The surface this binder covers is a mixed one. Part of it is helical, with acidic side chains standing beside greasy ones, and part is loop, where exposed backbone offers hydrogen-bonding partners. It belongs to a calponin-homology (CH) domain-containing protein from Onchocercidae, a family of parasitic worms, and the chain used here may be just one domain of that protein. The binder is a nanobody, a single small antibody domain that reaches its target mostly through three loops, CDR1, CDR2 and CDR3. No measured affinities support anything below: the structures and the verdicts on binding are all computed predictions.

Target sequence: MAEITELWRECVRWMIECGILDAKHRVAEADAEIGEFATILRDGVLLCLLCNRLCENCIDIKDLQQRPQMAQFLCCKNICEFLKACKNTFEMNSEDLFDPWDLYRLDDFGKVLRTLSKLSSSPVAKLSGIRFTFQFFIRTEK

Starting nanobody: EVQLVESGGGVVQPGGSLRLSCVASRITVRNHIMAWYRQTPGNQRDWLATIVTERKSHYADSVKGRFTVSRDNAKNTVYLQMNSLRPEDTALYYCRDKLTGYWGQGTLVTVSS

A model of the two together, with the target as the first chain:
């Protein structure tokens, strides 16, 4: 059986290959919980930086709130910038994109991971020269 | 298939306490984001509490200080300890895995004298 709990670790490895996370980051440790990974993504900063690593300058750094300190509107602004880039630069369908509350409030972190998986395999992201992608699916009940 | 089975519901007087349990199968609760919700007839399910990590949990304002979420990894079970219960806490209570989106079948809590 695919280990659904291990698939988020593939996302961590991808972000390390993209240079967004240090290989020794806490979320890469064997005893890390998925909630720790979700938490570091909640302010949207790493996601926006990821987009710029996959396609140089796709998000204007002036539009990124680099130190939002978990202020709701600043974090959600960053998340919205990430989602706009996914749609406009990486040409993803709206149905593949999560809602900002899925991440900021953790309403559906599985949907966040599906968006990241789709992003990693997008044609624009593959042009970056990063040869790592990951696949994320949730087993559906019959 | 992921299965979440809630139990521990029942009838209790105002001011009383109950502990709800959610036993999971086909997932390991430590590796998922587990949460409790409740629903009254004709309304959407309301979020109550989420375990984010072993030491970090979040609560809706309406239950903060009265409800405590916890888990027992050895039993693959999530708990909701409900204290100082009020008639407005009467609802069907659900466990949810926020990673997979699966819901339990619910357990009924009735708070009445």
């Amino acid at each position: 059986m695919a280990e659904i709990t291990e698939l988020w670790r593939e996302c961590v490895r991808w972000m390390i290959e993209c240079g967004i996370l240090d290989a020794k980051h806490r979320v890469a440790e064997a005893d890390a919980e998925i909630g720790e990974f979700a938490t570091i993504l909640r302010d949207g900063v790493l996601l926006c930086l990821l987009c710029n690593r996959l396609c140089e300058n796709c998000i204007d750094i002036k539009d990124l709130q680099q130190r939002p300190q978990m202020a709701q509107f600043l974090c959600c602004k960053n998340i919205c910038e990430f989602l706009k880039a996914c749609k406009n630069t990486f040409e993803m369908n709206s149905e593949d994109l999560f809602d900002p509350w899925d991440l900021y409030r953790l309403d559906d972190f599985g949907k966040v991971l599906r968006t990241l998986s789709k992003l990693s395999s997008s044609p624009v992201a593959k042009l970056s020269g990063i040869r790592f992608t990951f696949q994320f699916f949730i087993r559906t009940e019959k | 298939e992921v299965q979440l089975v809630e139990s521990g519901g029942g009838v209790v007087q105002p001011g009383g306490s109950l502990r709800l349990s959610c036993v999971a199968s086909r997932i390991t609760v430590r590796n998922h984001i587990m949460a409790w919700y409740r629903q009254t007839p004709g309304n959407q399910r309301d979020w109550l509490a989420t375990i984010v990590t072993e030491r970090k949990s979040h609560y809706a304002d309406s239950v903060k200080g009265r409800f405590t979420v916890s888990r027992d990894n050895a039993k693959n079970t999530v708990y909701l300890q409900m204290n100082s219960l009020r008639p407005e806490d009467t609802a069907l209570y659900y466990c949810r895995d926020k990673l997979t989106g699966y819901w339990g079948q619910g357990t009924l809590v009735t708070v009445s004298s």

Residues are numbered sequentially along each chain, so nanobody numbers may differ from standard antibody schemes. In the starting model, CDR1 and CDR2 lay near the target's E33, G35 and E36, while CDR3 ran along L106, D107 and F109. Each step below changed the best design so far, called the reference.

Step 1 made a single mutation in CDR3 of the binder, R96K. R96K vs. the reference, predicted binding: a tie. The arginine side chain had hydrogen-bonded to the backbone of the target's D107, and the lysine made only slight contact there. Both residues carry a positive charge, which may be why the swap cost so little beside an acidic residue. The reference stayed as it was.

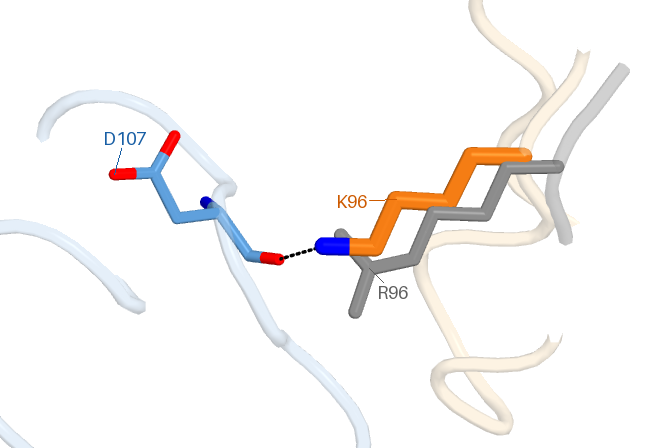
R96K in close-up, with the old side chain in gray, the new one in orange and the target's D107 in blue. In every panel, a dashed line is a polar contact in that particular model; only those that persist from model to model count as bonds in the text.

Step 2 combined V52I and E54S in CDR2 with K98Q in CDR3. With V52I/E54S/K98Q in place, binding to the target was expected to increase greatly relative to the reference. I52 rested on the target's G35 and L106, just as V52 had. E54 had placed a negative charge close to the target's E33, although its backbone also hydrogen-bonded to that residue; S54 hydrogen-bonded to E33 through its side chain. Q98 kept the side-chain bond to the backbone of L106 and added one to the backbone of D107. Elsewhere, W47 now packed against R105, and R96 formed a salt bridge with D108. Removing the like charge near E33 probably helped, but the three mutations came together and their shares can't be separated. All three were carried forward.

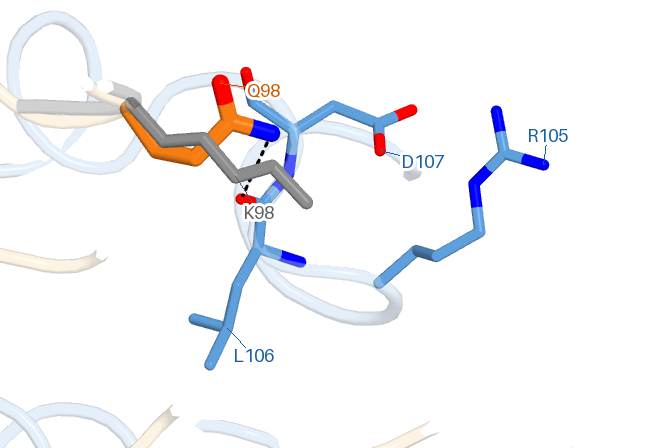
K98Q in close-up, with the target's R105, L106 and D107.

Step 3 returned to CDR2 with I52Y. Entry for I52Y; relative to the reference, predicted binding deteriorated sharply. The isoleucine had sat against G35 and L106 of the target. With tyrosine, the modelling gave no placement that could be trusted, so there are no new contacts to read. One inference is that the much larger aromatic ring did not suit the space the isoleucine had filled. I52 stayed.

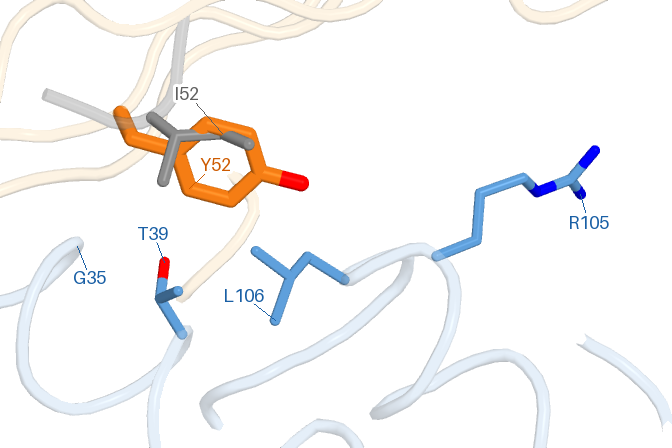
I52Y laid onto the earlier design's pose, with the target's G35, T39, R105 and L106.

Step 4 changed two CDR1 residues and one in CDR2: H32E/I33M/S54Y. Checked in silico, the trio looked like a severe binder downgrade. E32 touched T5 and I34 of the target only lightly, much as H32 had. M33 kept the isoleucine's contacts with G35, L106 and F109 and even added A38. Y54, however, lost the serine's hydrogen bond to E33 and made only faint contact with it. That lost bond is the clearest visible cost, though the blame can't be assigned to one mutation. None was kept.

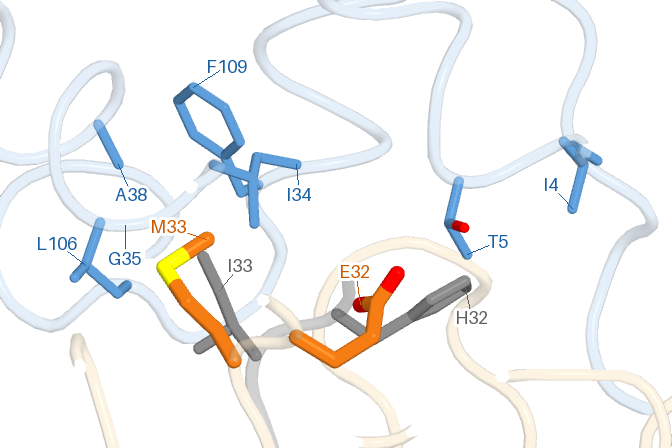
I33M and H32E in close-up, with the target's I4, T5, I34, G35, A38, L106 and F109.

Step 5 tried R96K again, this time on the improved reference. R96K vs. the reference, predicted binding: once more a tie. Here R96 had both a hydrogen bond to the backbone of D107 and a salt bridge with D108. K96 kept the first and lost the second. Nearby, L99 gained contact with F109, while Q98 lost its bond to the backbone of D107. The tie suggests that the salt bridge to D108 added little by itself, and that a positive charge of either kind is tolerated. R96 stayed.

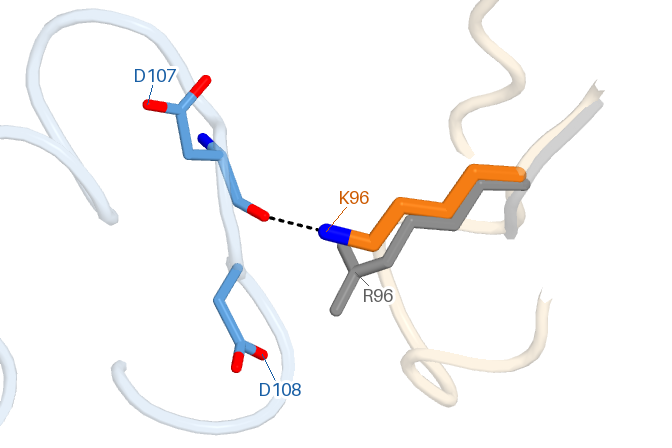
R96K in close-up on the newer reference, with the target's D107 and D108.

Step 6 altered one residue in each loop: N31E in CDR1, I52T in CDR2 and L99S in CDR3. With N31E/I52T/L99S in place, binding was expected to decrease greatly relative to the reference. N31 had leaned on the target's T5, I52 on G35 and L106, and L99 on I4, I34 and F136. No reliable pose emerged for the variant, so what replaced those contacts is unknown. Two greasy side chains had become smaller, more polar ones, which probably weakened the hold on the target's greasy residues. The reference was unchanged.

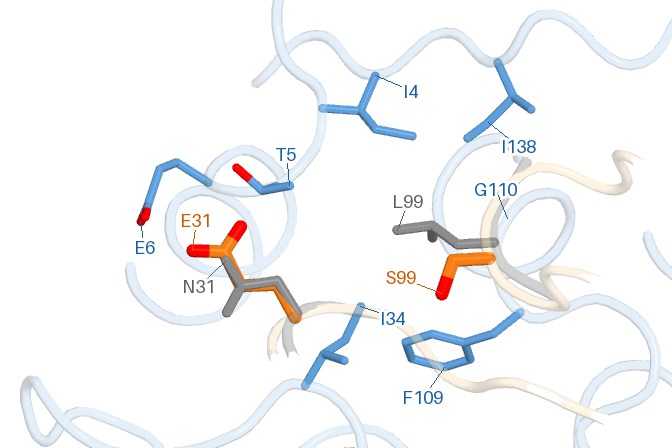
L99S and N31E laid onto the earlier design's pose, with the target's I4, T5, E6, I34, F109, G110 and I138.

Step 7 made one CDR3 mutation, T100E. Entry for T100E; relative to the reference, predicted binding improved. T100 had packed against the target's I4. E100 kept that contact and added a salt bridge with R139. K56 also came to rest on T39, while R96 lost its salt bridge with D108. Since this was the only mutation, the gain belongs to it, and the new pairing of opposite charges is the likeliest reason. E100 joined the reference.

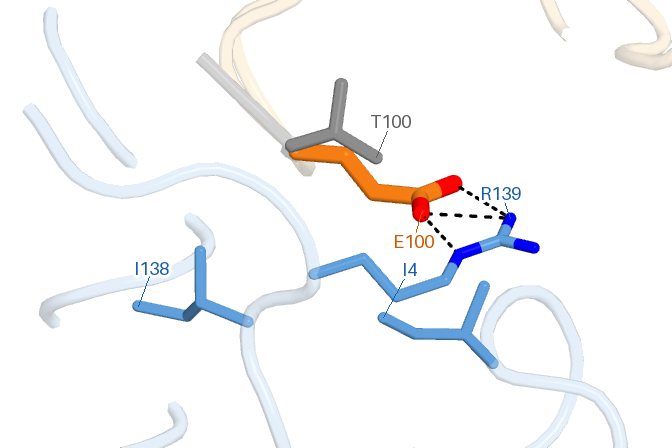
T100E in close-up, with the target's I4, I138 and R139.

Step 8 brought together I52L in CDR2 and E100K/G101L in CDR3. Checked in silico, I52L/E100K/G101L looked like a severe binder downgrade. The reference had I52 against G35 and L106, and E100 against I4 and paired with R139; G101 had no steady contact with the target. The variant yielded no dependable pose. E100K would set a positive charge near the positively charged R139, a plausible source of trouble, but the other two mutations may have contributed. All three were dropped.

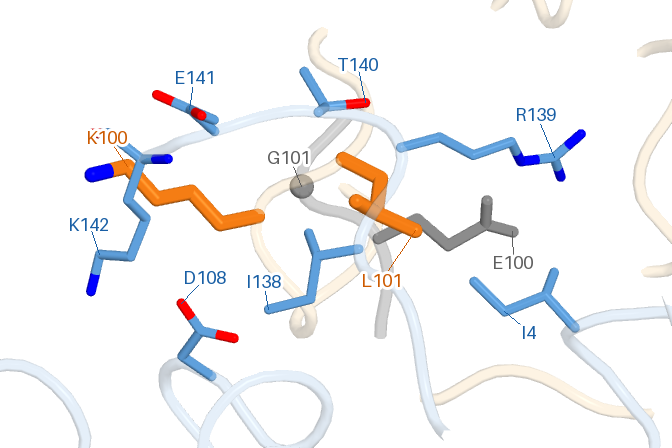
E100K and G101L laid onto the earlier design's pose, with the target's I4, D108, I138, R139, T140, E141 and K142.

Step 9 was a single CDR3 mutation, L99P. L99P vs. the reference, predicted binding: a large advantage to the reference. L99 had nestled against the target's I34 and F136, and with proline the model offered no trustworthy arrangement. Proline is smaller and more rigid than leucine, so it probably could not stand in for it here. As a lone change, this one ties the loss directly to position 99. L99 stayed.

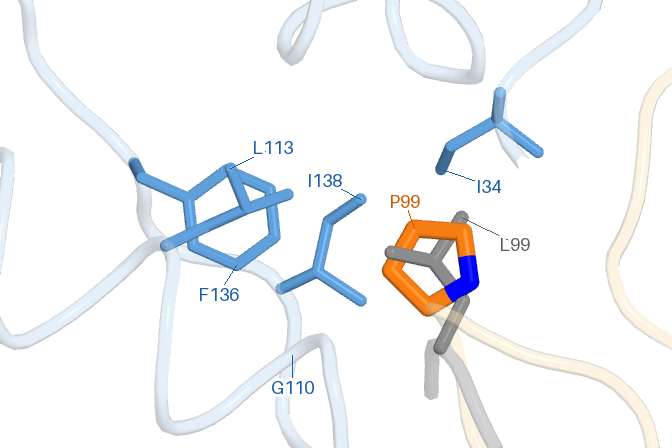
L99P in close-up, with the target's I34, G110, L113, F136 and I138.

Step 10 rewrote three neighbours in CDR1: R30K/N31R/I33V. With R30K/N31R/I33V in place, binding was expected to decrease greatly relative to the reference. R30 had hydrogen-bonded to the backbone of the target's D31 and formed a salt bridge with E33, whereas K30 only grazed E33. R31 kept the contact with T5 and gained a salt bridge with E6. V33 held on to L106 but lost F109, which fits its smaller size. Elsewhere, K56 now sat near R42, another positive charge. The new salt bridge evidently did not make up for the rest. Nothing was carried forward.

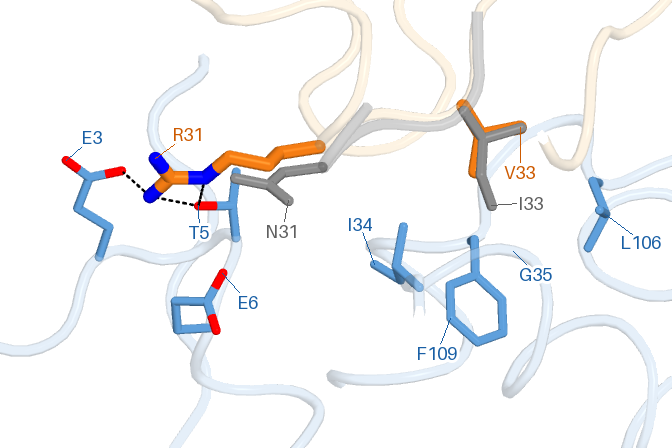
N31R and I33V in close-up, with the target's E3, T5, E6, I34, G35, L106 and F109.

Step 11 paired R30L in CDR1 with Q98V and Y102F in CDR3. Entry for R30L/Q98V/Y102F; relative to the reference, predicted binding deteriorated sharply. L30 lost the arginine's links to D31 and E33. V98 lost the glutamine's side-chain bonds to the backbone of L106 and D107, keeping only the backbone-to-backbone bonds with F109 and G110. F102 packed on T140, where Y102 had made slight contact. S54 did gain hydrogen bonds to E33, but I33, W47 and K56 each lost a contact. Replacing charged and polar side chains with greasy ones probably cost more than it gave, without showing which swap mattered most. The reference held.

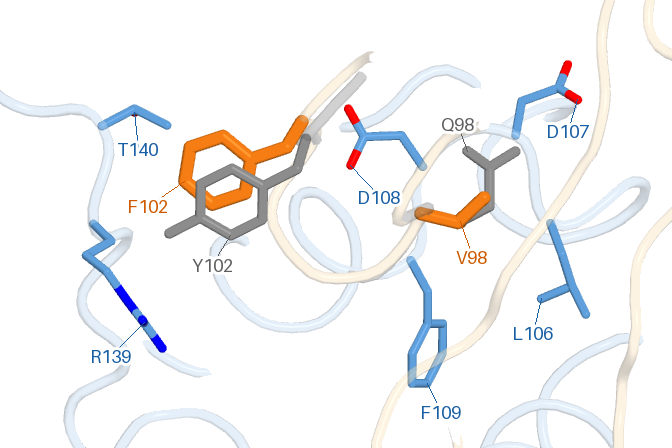
Q98V and Y102F in close-up, with the target's L106, D107, D108, F109, R139 and T140.

Step 12 introduced a greasy residue at three positions: R30L in CDR1, S54I in CDR2 and R96L in CDR3. Checked in silico, R30L/S54I/R96L looked like a severe binder downgrade. L30 still packed on E33 and gained a backbone bond with I34, but the arginine's charge was gone. I54 hydrogen-bonded to E33 through its backbone. L96 had no steady contact, where R96 had bonded to the backbone of D107. The whole pose shifted: N31 now reached W8 and R9, while I33, W47 and K56 lost contacts. Losing two positive charges beside an acidic surface is a likely factor. All three were rejected.

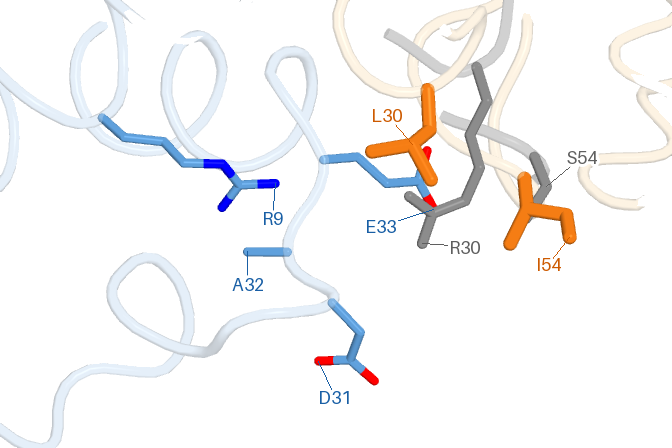
R30L and S54I in close-up, with the target's R9, D31, A32 and E33.

Step 13 made one mutation in CDR2, K56E. K56E vs. the reference, predicted binding: a tie. K56 had rested on the target's T39, and E56 hydrogen-bonded to the same residue. One modest contact seems to have been traded for another. The reference kept K56.

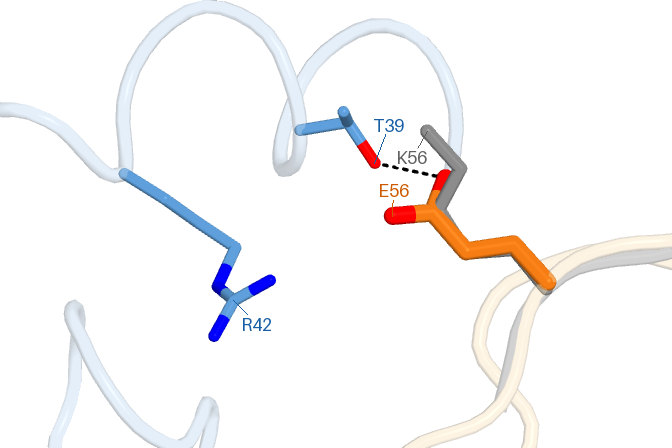
K56E in close-up, with the target's T39 and R42.

Step 14 joined R30G in CDR1, S54D in CDR2 and L99F in CDR3. With R30G/S54D/L99F in place, binding was expected to decrease greatly relative to the reference. F99 touched more of the target than L99 had, spanning I4, T5, I34, G110, L113 and F136. Yet G30 gave up the arginine's bonds to D31 and E33, and D54 had no steady contact. N31 also let go of T5, and Q98 lost a backbone bond with G110. Losing the positive charge at position 30 may have hurt, and the wider greasy contact at 99 did not rescue the design. The reference remained.

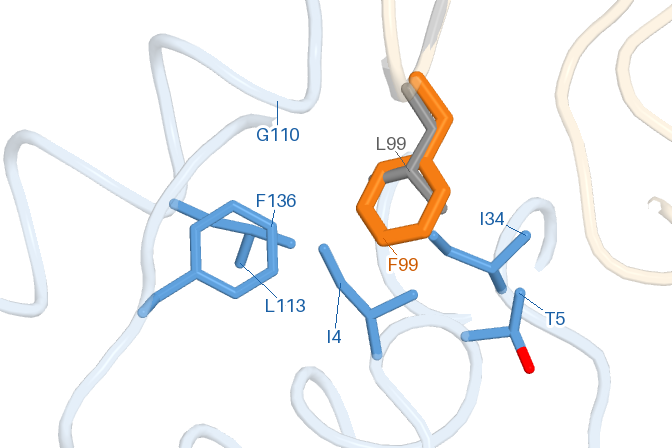
L99F in close-up, with the target's I4, T5, I34, G110, L113 and F136.

Step 15 changed R30E and I33L in CDR1 along with I52F in CDR2. Entry for R30E/I33L/I52F; relative to the reference, predicted binding deteriorated sharply. R30 had been paired with E33, I33 had packed on L106 and F109, and I52 on G35 and L106. No credible pose came back for the variant. R30E would turn an attraction to E33 into a repulsion, a probable contributor, though the two greasy swaps can't be cleared. None survived.

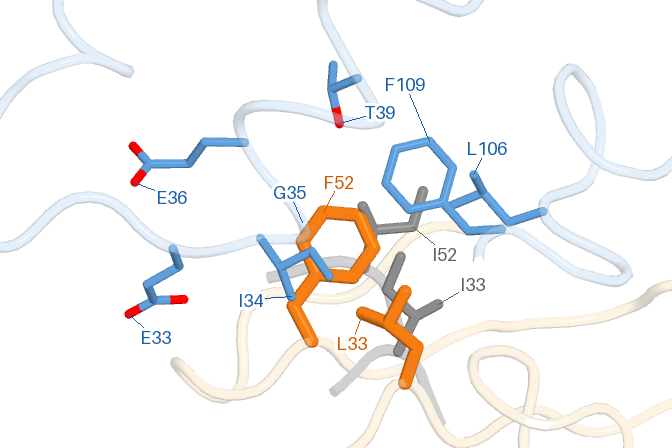
I52F and I33L in close-up, with the target's E33, I34, G35, E36, T39, L106 and F109.

Step 16 combined N31L in CDR1 with K56E and H58E in CDR2. Checked in silico, N31L/K56E/H58E looked like a binder upgrade. L31 packed on T5, as N31 had. E56 barely met T39. H58 had packed on R105 and bonded to its backbone; E58 instead formed a salt bridge with R42. S54 regained hydrogen bonds to E33, and I33 picked up I34 while leaving L106. R30 lost its bond to D31 and its packing on E33. The opposite-charge pairing with R42 is a reasonable explanation, and K56E had made no difference alone, but the trio was not separated. All three entered the reference.

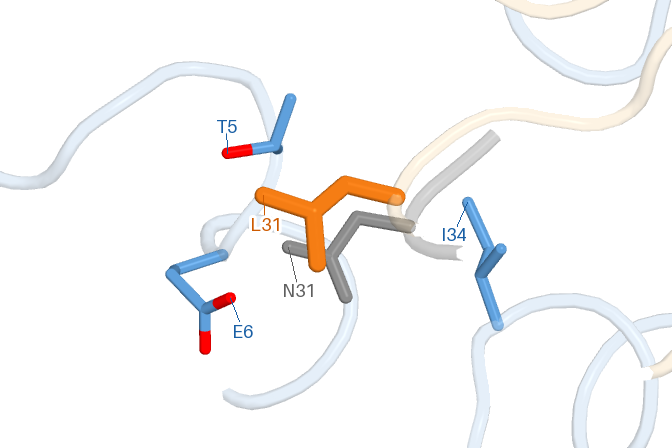
N31L in close-up, with the target's T5, E6 and I34.

Step 17 put T50E in CDR2 together with R96K and Q98W in CDR3. T50E/R96K/Q98W vs. the reference, predicted binding: a large advantage to the reference. T50 had only brushed R105. R96 had held D107 and D108, and Q98 had bonded to the backbone of L106 and packed on D107. The variant had no reliable pose. R96K had been neutral twice by itself, so suspicion falls more on the other two; tryptophan is far bulkier than glutamine and may not have fitted. The reference was kept.

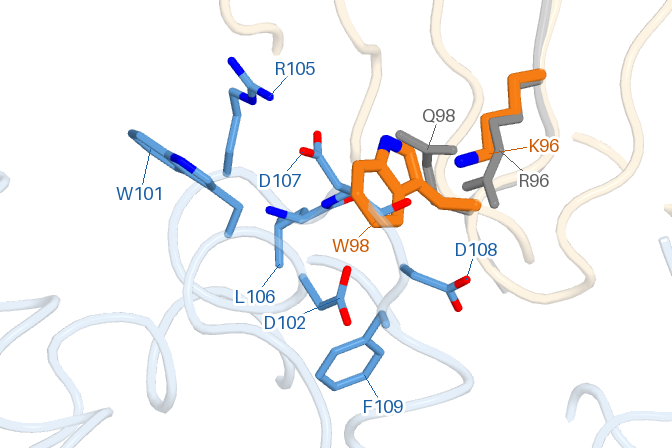
Q98W and R96K laid onto the earlier design's pose, with the target's W101, D102, R105, L106, D107, D108 and F109.

Step 18 changed I33T in CDR1, E58D in CDR2 and Y102F in CDR3. With I33T/E58D/Y102F in place, binding was expected to decrease greatly relative to the reference. I33 had packed on I34, G35 and F109, but T33 scarcely reached I34. D58 preserved the salt bridge with R42. F102 exchanged the tyrosine's packing on T140 for a faint touch on R139. The smaller, more polar threonine probably gave up useful greasy contact, though Y102F may also have counted. The reference stood.

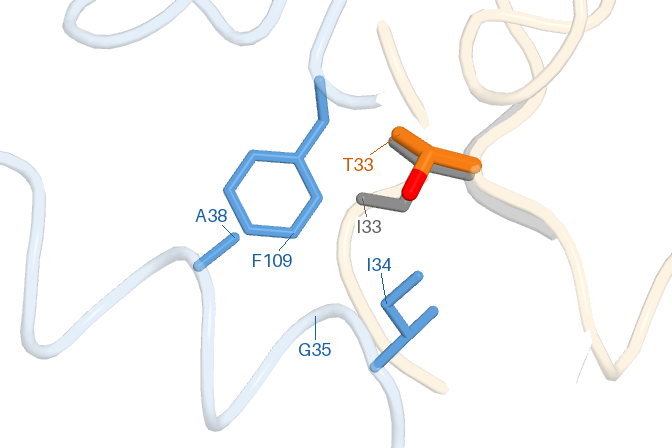
I33T in close-up, with the target's I34, G35, A38 and F109.

The best design overall was therefore the one from step 16, predicted to bind far better than the starting nanobody. It carries seven mutations: N31L, V52I, E54S, K56E, H58E, K98Q and T100E.

Final nanobody: EVQLVESGGGVVQPGGSLRLSCVASRITVRLHIMAWYRQTPGNQRDWLATIITSRESEYADSVKGRFTVSRDNAKNTVYLQMNSLRPEDTALYYCRDQLEGYWGQGTLVTVSS

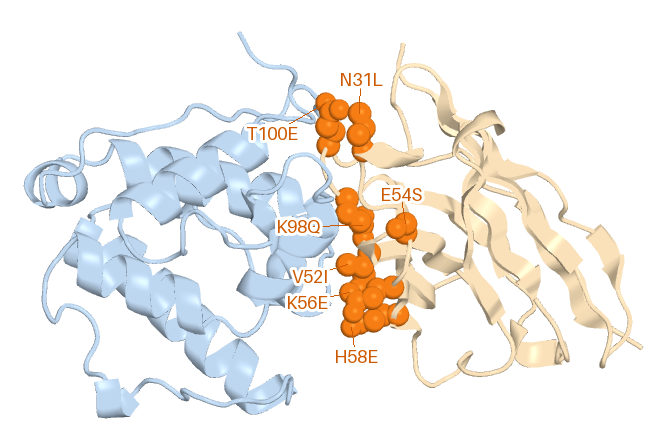
The whole final complex, with the target in pale blue, the binder in pale orange and the side chains that differ from the start as orange spheres.

What does this target want from a binder? The predictions favor greasy side chains of the right size at three positions. L99 sits against I34 and F136, and proline alone was enough to spoil it; serine and phenylalanine also failed, though in company. I52 lies over G35 and L106, where tyrosine alone did great harm, and threonine, leucine and phenylalanine fell in mixed sets. I33 is best left as isoleucine, since methionine, valine, leucine and threonine all appeared in losing combinations.

Charge should answer charge. The clearest case is E100 facing R139, a gain from a single mutation. An acid at 58 can pair with R42, and both glutamate and aspartate did so, but aspartate was tried only in a losing set. Near the acidic stretch around D107 and D108, position 96 accepts arginine or lysine; leucine failed alongside other changes. R30 is a more doubtful case. Every set that replaced it lost badly, yet the final model lists no contact for it, so keeping it is prudent rather than proven.

Polar side chains suit two places. S54 can hydrogen-bond to E33, and Q98 can bond to the backbone of L106 while packing on D107. Both arrived in a winning set, and the replacements tried since, all in groups, did poorly. L31 is promising over T5 but was never tested alone, and position 56 seems to matter little.

The things to avoid, then, are a positive charge facing R139, a negative one crowding E33, and a bulky ring at 52. Extra contact is no guarantee either: several losing designs gained a salt bridge or more packing and were still predicted to bind far worse.